Nanobody variants against a LysR family transcriptional regulator from Veillonella

Target sequence: MELVHLVKVIQIHMLYNSQLDTFIAVAEAGSFSKEAKDLFISTQAVIKQINTLETELDMRLLDRSPKGITLTLEGQMIFKEAKYLVQYNAEVLQRACQLTS

Starting nanobody, numbered sequentially along the chain: QVQLVESGGGVVQPGRSLRLSCAASGSLFSSDPMGWYRQAPGKQRELVASIIGLLGDTNYADSVKGRFTISRDNSKNTMYLQMNSLKPEDTAVYYCYAVTRRWKATGTRIINKYWGQGTQVTVSS

Computed backbone of the complex, before any changes:
């Protein structure tokens, strides 16, 4: 049970995670509300996406203060690697589409 | 390149139910945000409900919590809004929307927003 669950979590996060996309955007903007506006959803919905991601990773990615949003140490590492992952995923899909065209 | 088509609107008495459907076609992923806005005469469009992500994270406006349920059938590429215990103040044109998020290999994030044509819901005695 636990080993199967761990493998399942790793597989989900190795490909694509829409919550990770939301995290990248929030981190870049420093704002939950800007991402909410971009996605036509509520600020609470954006916050919920980030909270779910943090729970799945068992990590805190953001520090939230009256001065705004900043990245934790884990958040800085995840942000850097997540940017690479989304760019690489886009490259893979682009190459695959070129093979079938 | 996403097309959205609503259906299911109509005229109903207060306390009754309606189910709206939004059929999606084109390049829309199951994880892309979708939802419903509504616009009453003389008012701005307002968010009613949203559903995000592959596992379906739902969110609702306070005015509809407990009465409306958003859901998505990924096999049919169709989103639904079940509207129970309808009130006269729910009278509006209901629009489904979708948002696509795509990354280019260059690192550029592209956001596109799509709307359906709208379906009228009228709640009156």
């Amino acid at each position: 049970m636990e080993l199967v669950h761990l493998v399942k979590v790793i597989q989900i996060h190795m490909l694509y995670n829409s919550q990770l996309d939301t995290f990248i955007a929030v981190a870049e903007a420093g704002s939950f509300s800007k991402e909410a506006k971009d996605l036509f959803i509520s600020t609470q919905a954006v916050i919920k996406q980030i909270n779910t991601l943090e729970t799945e990773l068992d990590m805190r990615l953001l520090d939230r203060s009256p001065k705004g949003i900043t990245l934790t140490l884990e958040g800085q590492m995840i942000f850097k690697e997540a940017k690479y992952l989304v760019q690489y995923n886009a490259e893979v899909l682009q190459r695959a589409c070129q093979l079938t065209s | 390149q996403v097309q959205l088509v609503e259906s299911g609107g109509g005229v109903v008495q207060p306390g009754r139910s309606l189910r709206l459907s939004c059929a999606a076609s084109g390049s829309l992923f199951s994880s892309d945000p979708m939802g419903w806005y509504r616009q009453a005469p003389g008012k701005q469009r307002e968010l009613v409900a949203s559903i995000i992500g592959l596992l379906g994270d739902t969110n609702y406006a306070d005015s509809v919590k407990g009465r409306f349920t958003i859901s998505r059938d990924n096999s049919k590429n169709t989103m639904y809004l079940q509207m129970n215990s309808l009130k006269p103040e729910d009278t509006a044109v209901y629009y489904c929307y979708a948002v696509t998020r795509r990354w280019k290999a260059t690192g550029t994030r592209i956001i596109n927003k799509y709307w359906g044509q709208g379906t009228q819901v009228t709640v009156s005695s």

All structures and outcomes here are computed predictions, and none has been tested experimentally.

1. The starting nanobody is the first template, the best design so far against which a variant is compared. Editing its CDR3 arginine 101 to lysine decreases predicted affinity sharply. Arg101 forms a salt bridge with the target's Glu35, hydrogen bonds to Thr22 and the Ser18 backbone, and rests against Asp21 and Leu39. The lysine variant cannot be placed reliably on the target. Lysine keeps the charge, so this site probably needs the broad guanidinium group, which can reach several partners at once. Arg101 stays.

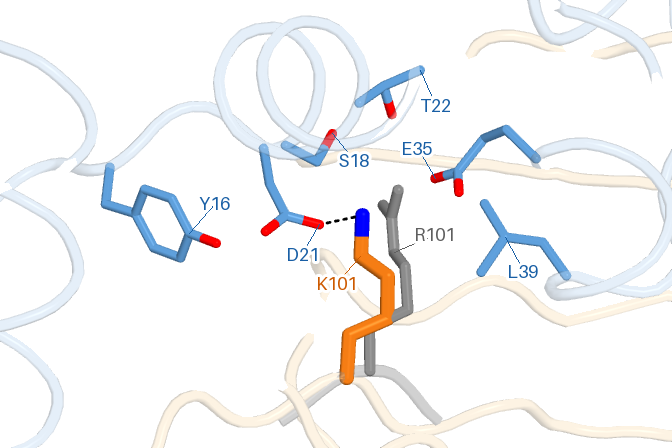
Arginine 101 to lysine near Ser18, Asp21, Thr22, Glu35 and Leu39, with the old side chain gray, the new one orange and target residues blue. The close-ups each come from a single predicted structure, whose polar contacts are dashed; some don't hold up in repeat predictions, and the text doesn't count them.

2. Alanine 105 to valine, in CDR3, is predicted to be tolerated, with no clear change. Ala105 lies against the target's Glu91, and valine reaches Ala90 as well. There seems to be room for a branched side chain but little to gain from it. The template keeps alanine.

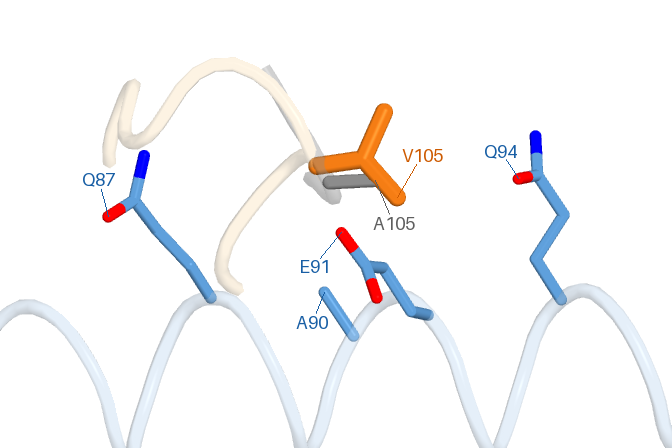
Alanine 105 to valine beside the target's Gln87, Ala90, Glu91 and Gln94.

3. With CDR3 glycine 107 changed to glutamine, the variant scores below the template. Gly107 only grazes the target's Lys83 and Gln87, whereas glutamine lies against Lys83. The added contact does not explain the decline. Glycine may allow a backbone turn that is harder to make with a side chain, and it is retained.

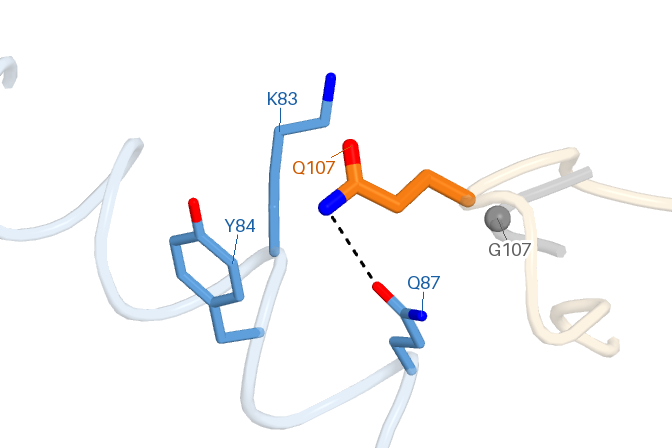
Glycine 107 to glutamine near the target's Lys83, Tyr84 and Gln87.

4. Phenylalanine 29 to serine, in CDR1, increases predicted affinity. Neither residue makes lasting contact with the target, so the contacts offer no explanation. Removing the bulky ring might let CDR1 settle differently. Ser29 enters the template.

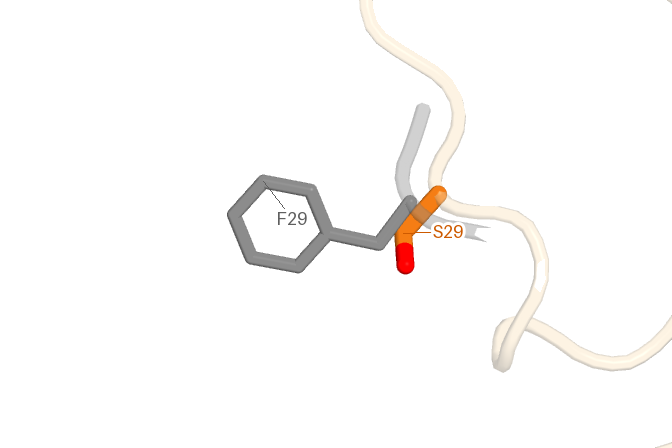
Phenylalanine 29 to serine, with no target residue close enough to be drawn.

5. This variant combines three CDR3 edits: tryptophan 103 to proline, lysine 104 to tyrosine and arginine 109 to methionine. It scores far below the template and has no dependable binding pose. In the template, Trp103 hydrogen bonds to the target's Asp21 and covers Ile24 and Val86, while Lys104 only skims Gln87 and Ala90. Arg109 forms salt bridges with Asp21 and Glu35 and lies against Ala25. Proline cannot supply the indole's hydrogen bond, nor methionine the positive charge. Either loss could matter, but the effects cannot be separated, and no edit is kept.

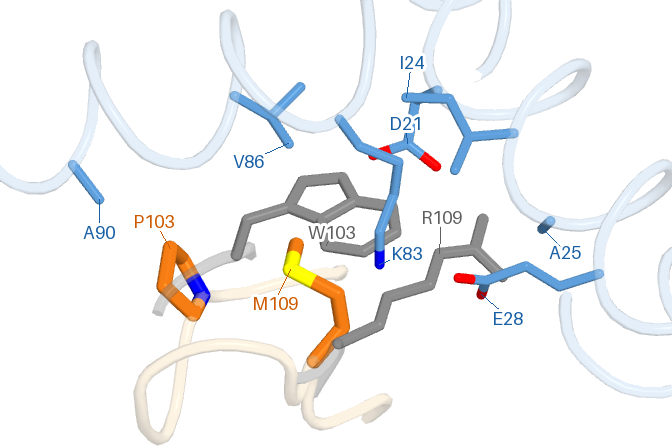
Tryptophan 103 to proline and arginine 109 to methionine, overlaid on the template's pose near the target's Asp21, Ile24, Ala25 and Val86.

6. Serine 31 to phenylalanine in CDR1, with lysine 104 to tyrosine and arginine 109 to histidine in CDR3, is predicted to be severely damaging. No trustworthy pose emerges. Ser31 and Lys104 had only glancing contacts, the first with the target's Ser18 and the second with Gln87 and Ala90. Histidine is shorter than arginine and mostly neutral, so it is a poor stand-in for the salt bridges to the target's Asp21 and Glu35. The new aromatic rings at 31 and 104 may also contribute. The template is unchanged.

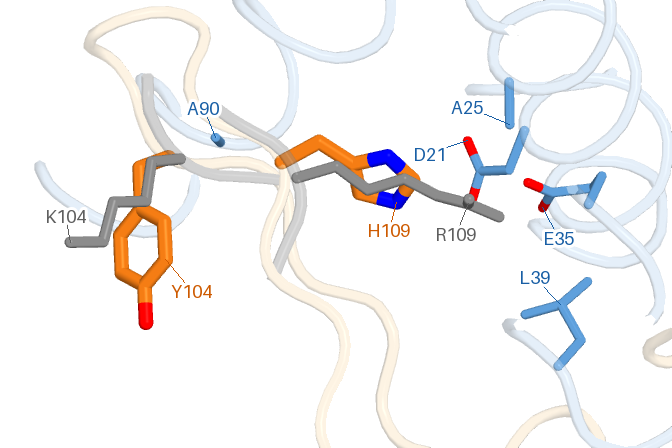
Arginine 109 to histidine and lysine 104 to tyrosine, with the target's Asp21, Ala25, Glu35, Leu39 and Ala90.

7. Changing isoleucine 52 to leucine in CDR2 gives a variant predicted to bind more weakly. Ile52 sits against the target's Gln49, and leucine keeps that contact while also reaching Ile41. The contacts therefore do not account for the result. Isoleucine branches closer to the backbone, which may suit the local strand better. Ile52 remains.

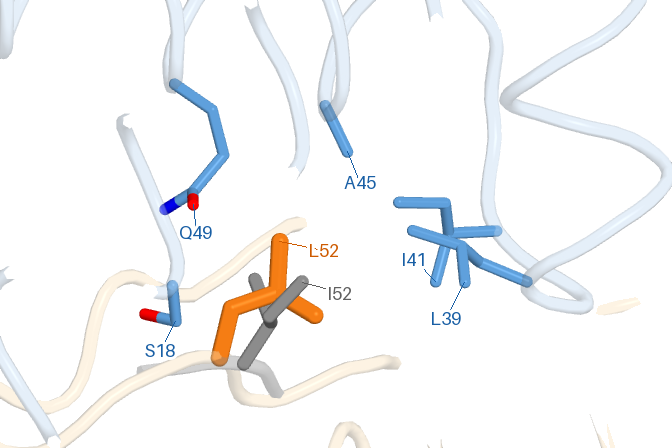
Isoleucine 52 to leucine near the target's Leu39, Ile41, Ala45 and Gln49.

8. Predicted affinity decreases steeply when tyrosine 97, at the base of CDR3, is changed to lysine. Tyr97 engages the target's Phe40 through both a hydrogen bond to its backbone and packing against the residue. With lysine, the complex has no well-defined arrangement. A flexible, charged chain is probably a poor substitute for a rigid ring beside this hydrophobic residue. The edit is dropped.

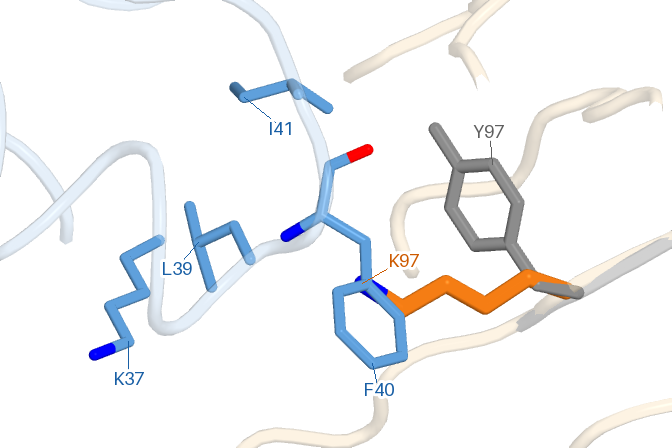
Tyrosine 97 to lysine, overlaid on the template's pose beside the target's Leu39, Phe40 and Ile41.

9. Valine 99 to proline, in CDR3, scores below the template. Val99 touches both Leu39 and Phe40 of the target, while proline reaches only Leu39. Elsewhere, binder Pro33, Leu47 and Ser50 lose their contacts with the target's Leu39, Ser42 and Ile41, respectively. New hydrogen bonds link binder Ser31, Tyr37 and Tyr97 to the target's Ser18, Phe40 and Leu39. These apparently do not make up for looser packing around the target's hydrophobic stretch, and valine stays.

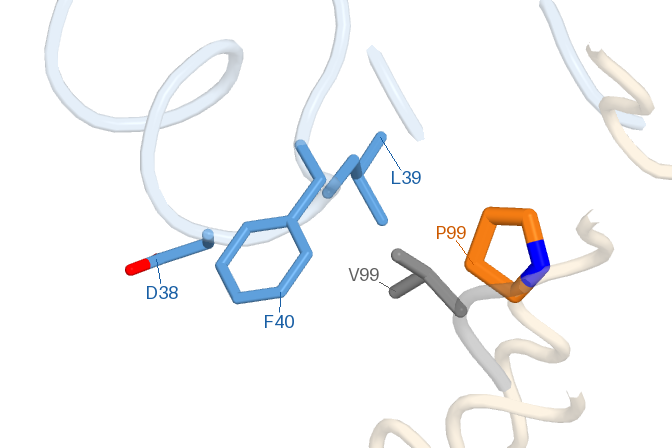
Valine 99 to proline next to the target's Asp38, Leu39 and Phe40.

10. The next variant changes glycine 53 to glutamate in CDR2, and arginine 101 to glutamine and arginine 109 to asparagine in CDR3. It is predicted to bind far more weakly, and its placement is uncertain. In the template, Gly53 just brushes the target's Ser18, and both arginines form salt bridges with Asp21 and Glu35. The edits remove two positive charges facing this acidic patch and add a negative one. That plausibly explains the decline, though no single edit can be blamed. None is carried forward.

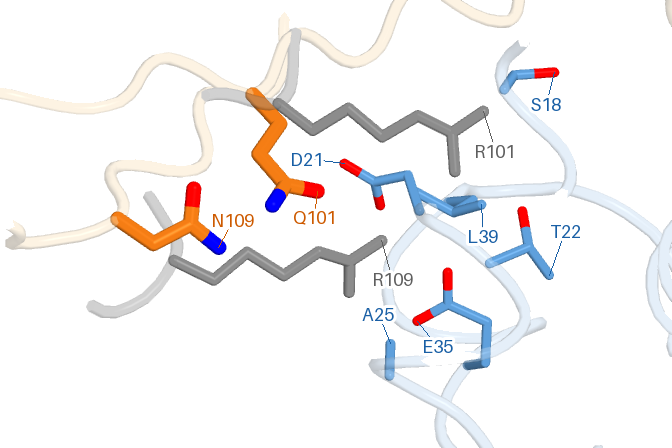
Arginine 101 to glutamine and arginine 109 to asparagine, overlaid on the template's pose near the target's Asp21, Thr22, Ala25 and Glu35.

11. Tryptophan 103 to serine, in CDR3, is predicted to be highly damaging. Trp103 hydrogen bonds to the target's Asp21 and lies over Ile24 and Val86, whereas serine keeps only a faint contact with Val86. Binder Ser50 also loses contact with the target's Ile41. The site appears to need a large ring that both covers hydrophobic surface and donates a hydrogen bond. This loss alone could account for the result of variant 5. Trp103 is kept.

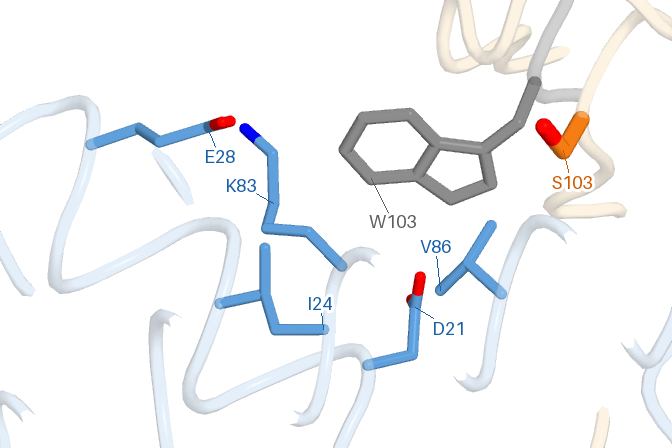
Tryptophan 103 to serine among the target's Asp21, Ile24, Glu28, Lys83 and Val86.

12. Proline 33 to asparagine in CDR1, isoleucine 52 to threonine in CDR2 and arginine 109 to tyrosine in CDR3 together decrease predicted affinity greatly. Position 33 moves from the target's Leu39 to Ile41, and position 52 from Gln49 to Ile41. Tyr109 holds no stable contact, so the salt bridges from this position to the target's Asp21 and Glu35 disappear. Binder Leu54 now meets the target's Ser18 and Gln19, and binder Leu55 meets Lys48, while the framework's Leu47 leaves the target's Ile41 and Ser42. The pattern suggests a shifted binder, with the cause unresolved among the edits. The template stands.

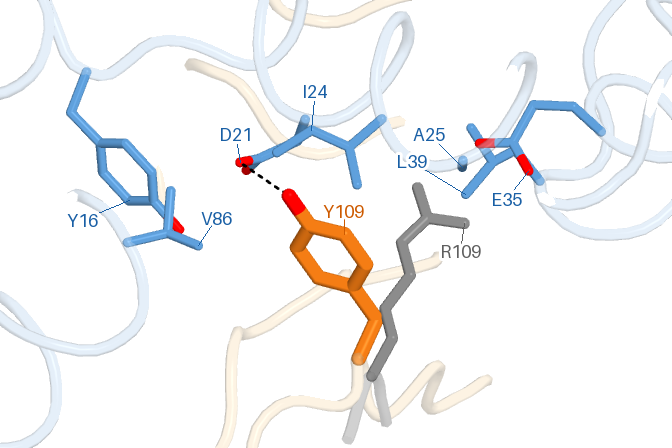
Arginine 109 to tyrosine near the target's Asp21, Ala25, Glu35 and Leu39.

13. The variant with threonine 100 changed to phenylalanine, in CDR3, is predicted to bind more tightly. Neither side chain has a persistent target contact, but other binder residues gain some. Ser31 settles against the target's Ser18, Ile52 reaches Ile41, and Arg101 hydrogen bonds to the Ser18 backbone. The ring may act indirectly, supporting the loop next to Arg101. Phe100 joins Ser29 in the template.

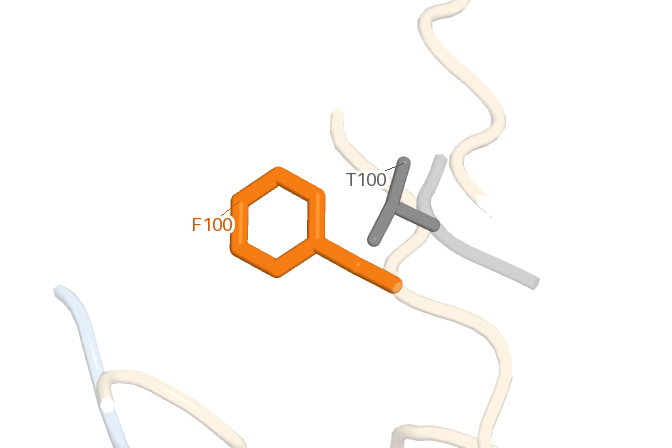
Threonine 100 to phenylalanine, with no target residue near enough to be shown.

14. Aspartate 57 to threonine in CDR2, combined with arginine 102 to tyrosine and alanine 105 to glycine in CDR3, scores below the template. Asp57 forms a salt bridge with the target's Lys48 and a hydrogen bond with Gln49, while threonine hardly reaches Lys48. Position 102 trades the target's Met14 for His13. Ala105 has a backbone hydrogen bond to the target's Gln87 and touches Glu91, but glycine merely grazes Ala90. Binder Arg101 also loses its hydrogen bond to the target's Ser18. New contacts, including binder Asp32 with the target's Ser18, seem not to offset these losses. The edits are not tested separately, and all are dropped.

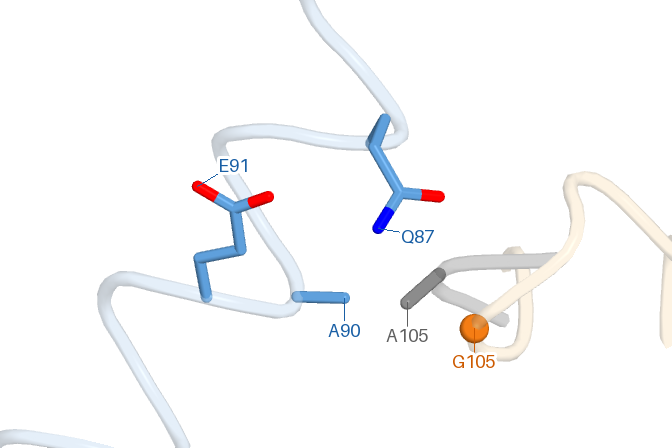
Alanine 105 to glycine beside the target's Gln87, Ala90 and Glu91.

15. Tyrosine 97 to arginine, at the base of CDR3, brings a large decrease in predicted affinity. Arginine still lies against the target's Phe40 but loses the hydrogen bond to its backbone. Binder Arg102 also leaves the target's Met14, and binder Lys113 loses its hydrogen bond to the backbone of the target's Lys37. Together with variant 8, this suggests that a long, positive side chain cannot replace tyrosine's ring and well-placed hydroxyl. Tyr97 stays.

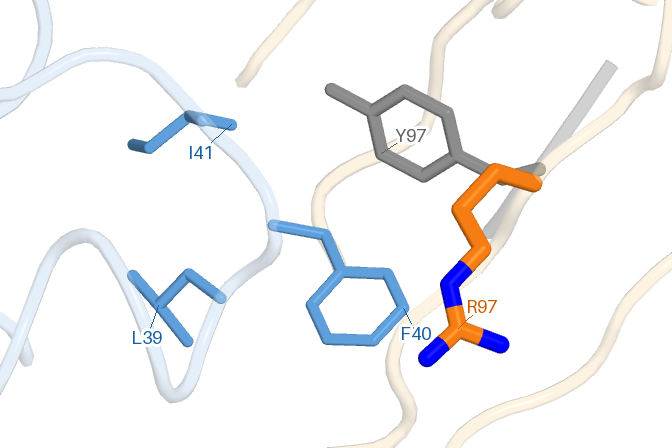
Tyrosine 97 to arginine beside the target's Leu39, Phe40 and Ile41.

16. In CDR3, threonine 106 to proline, glycine 107 to serine and arginine 109 to lysine are jointly predicted to be very damaging. The variant yields no credible pose. In the template, Thr106 lightly touches the target's Gln87, the Gly107 backbone hydrogen bonds to Lys83, and Arg109 pairs with Asp21 and Glu35. Lysine preserves the charge but may not span both carboxylates, and the other edits restrict the loop's backbone. Either effect could be responsible. None of the edits is retained.

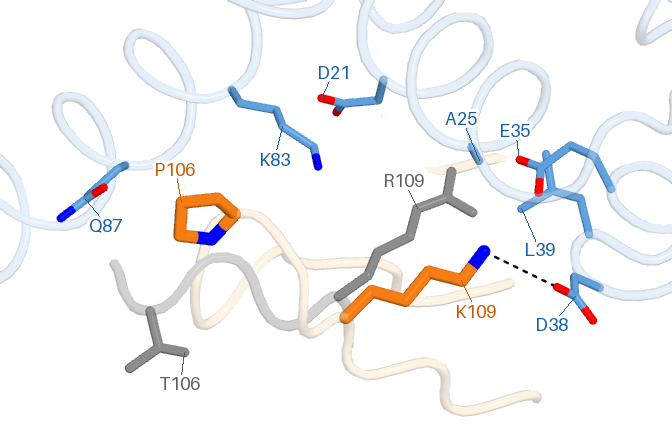
Arginine 109 to lysine and threonine 106 to proline, with the target's Asp21, Glu35, Lys83 and Gln87.

17. Leucine 28 to glutamine in CDR1, with threonine 106 to valine and glycine 107 to serine in CDR3, scores far below the template. Position 28 loses a marginal contact with the target's Ile12. Val106 lies against the target's Lys83 and Gln87, but Ser107 lacks glycine's backbone hydrogen bond to Lys83. Binder Ser31, Ile52 and Arg102 lose contact with the target's Ser18, Ile41 and Met14, respectively. The result fits the preference for glycine seen in variant 3, although the serine is not isolated here. The template is unchanged.

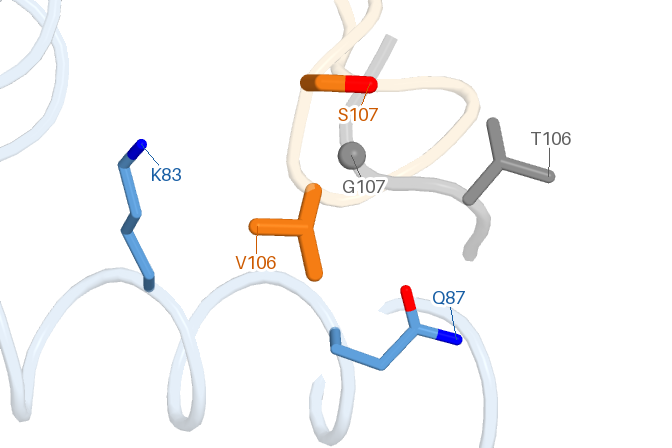
Threonine 106 to valine and glycine 107 to serine near the target's Lys83 and Gln87, with the template overlaid on the variant's pose.

18. Alanine 105 to serine, asparagine 112 to lysine and lysine 113 to proline, all in CDR3, are together predicted to be advantageous. Ser105 preserves the backbone hydrogen bond to the target's Gln87 and the contact with Glu91. Position 112 stays clear of the target before and after. Pro113 keeps the contact with the target's Phe40 but gives up those with Asp38 and the Lys37 backbone. Binder Ser31 gains a hydrogen bond to the backbone of the target's Ser18. Proline might stiffen the base of the loop, but the contacts explain little and no edit can be credited alone. All three enter the template.

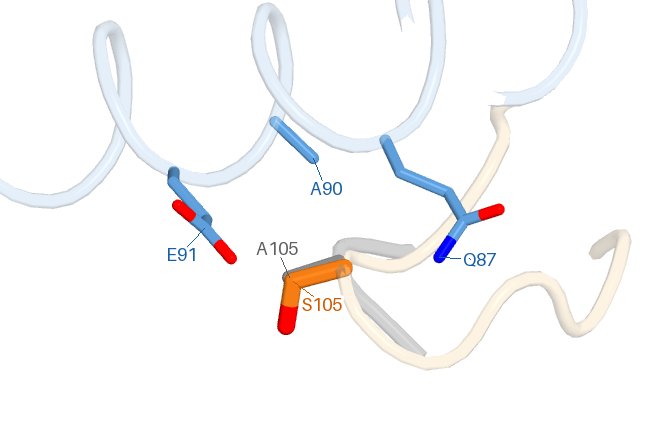
Alanine 105 to serine near the target's Gln87, Ala90 and Glu91.

Variant 18 is the best design overall, with a confidently modelled interface and predicted affinity far above the start. It carries the new residues Ser29, Phe100, Ser105, Lys112 and Pro113.

Final sequence: QVQLVESGGGVVQPGRSLRLSCAASGSLSSSDPMGWYRQAPGKQRELVASIIGLLGDTNYADSVKGRFTISRDNSKNTMYLQMNSLKPEDTAVYYCYAVFRRWKSTGTRIIKPYWGQGTQVTVSS

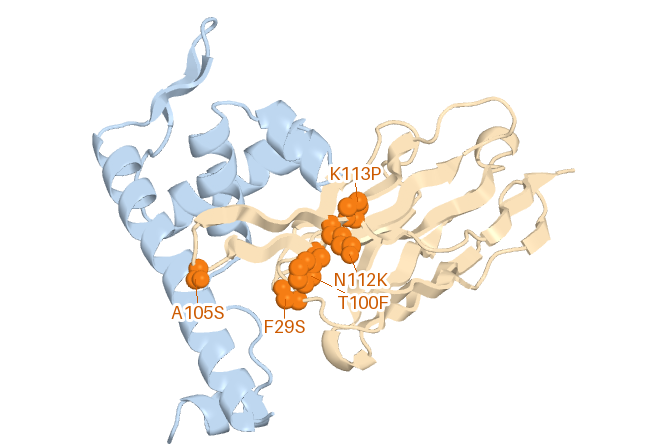
The final complex, with the target pale blue, the binder pale orange and the side chains that differ from the start as orange spheres.

The predictions favor a binder that meets the target's acidic Asp21 and Glu35 with arginines at 101 and 109. Even lysine falls short at 101, while the evidence for 109 comes only from combined edits. Next to them, the target's Ile24, Val86 and Asp21 favor the large, hydrogen-bonding ring of binder Trp103.

The target's Leu39, Phe40 and Ile41 favor close hydrophobic packing, supplied by binder Pro33, Tyr37, Leu47, Ile52, Tyr97, Val99, Pro113 and Trp115. Position 97 does best with tyrosine, whose hydrogen bond reaches the target's backbone. Binder Asp57 complements the target's Lys48 and Gln49, though it is never edited alone. Along the target's Lys83 to Glu91, the predictions favor glycine at binder position 107 and accept alanine, valine or serine at 105.

They disfavor removing either arginine, shrinking Trp103, placing a positive charge at 97, proline at 99 or leucine at 52, and adding a side chain at 107. The predicted gains come from keeping the central contacts intact and editing positions around them, including 29 and 100, which make no lasting contact with the target.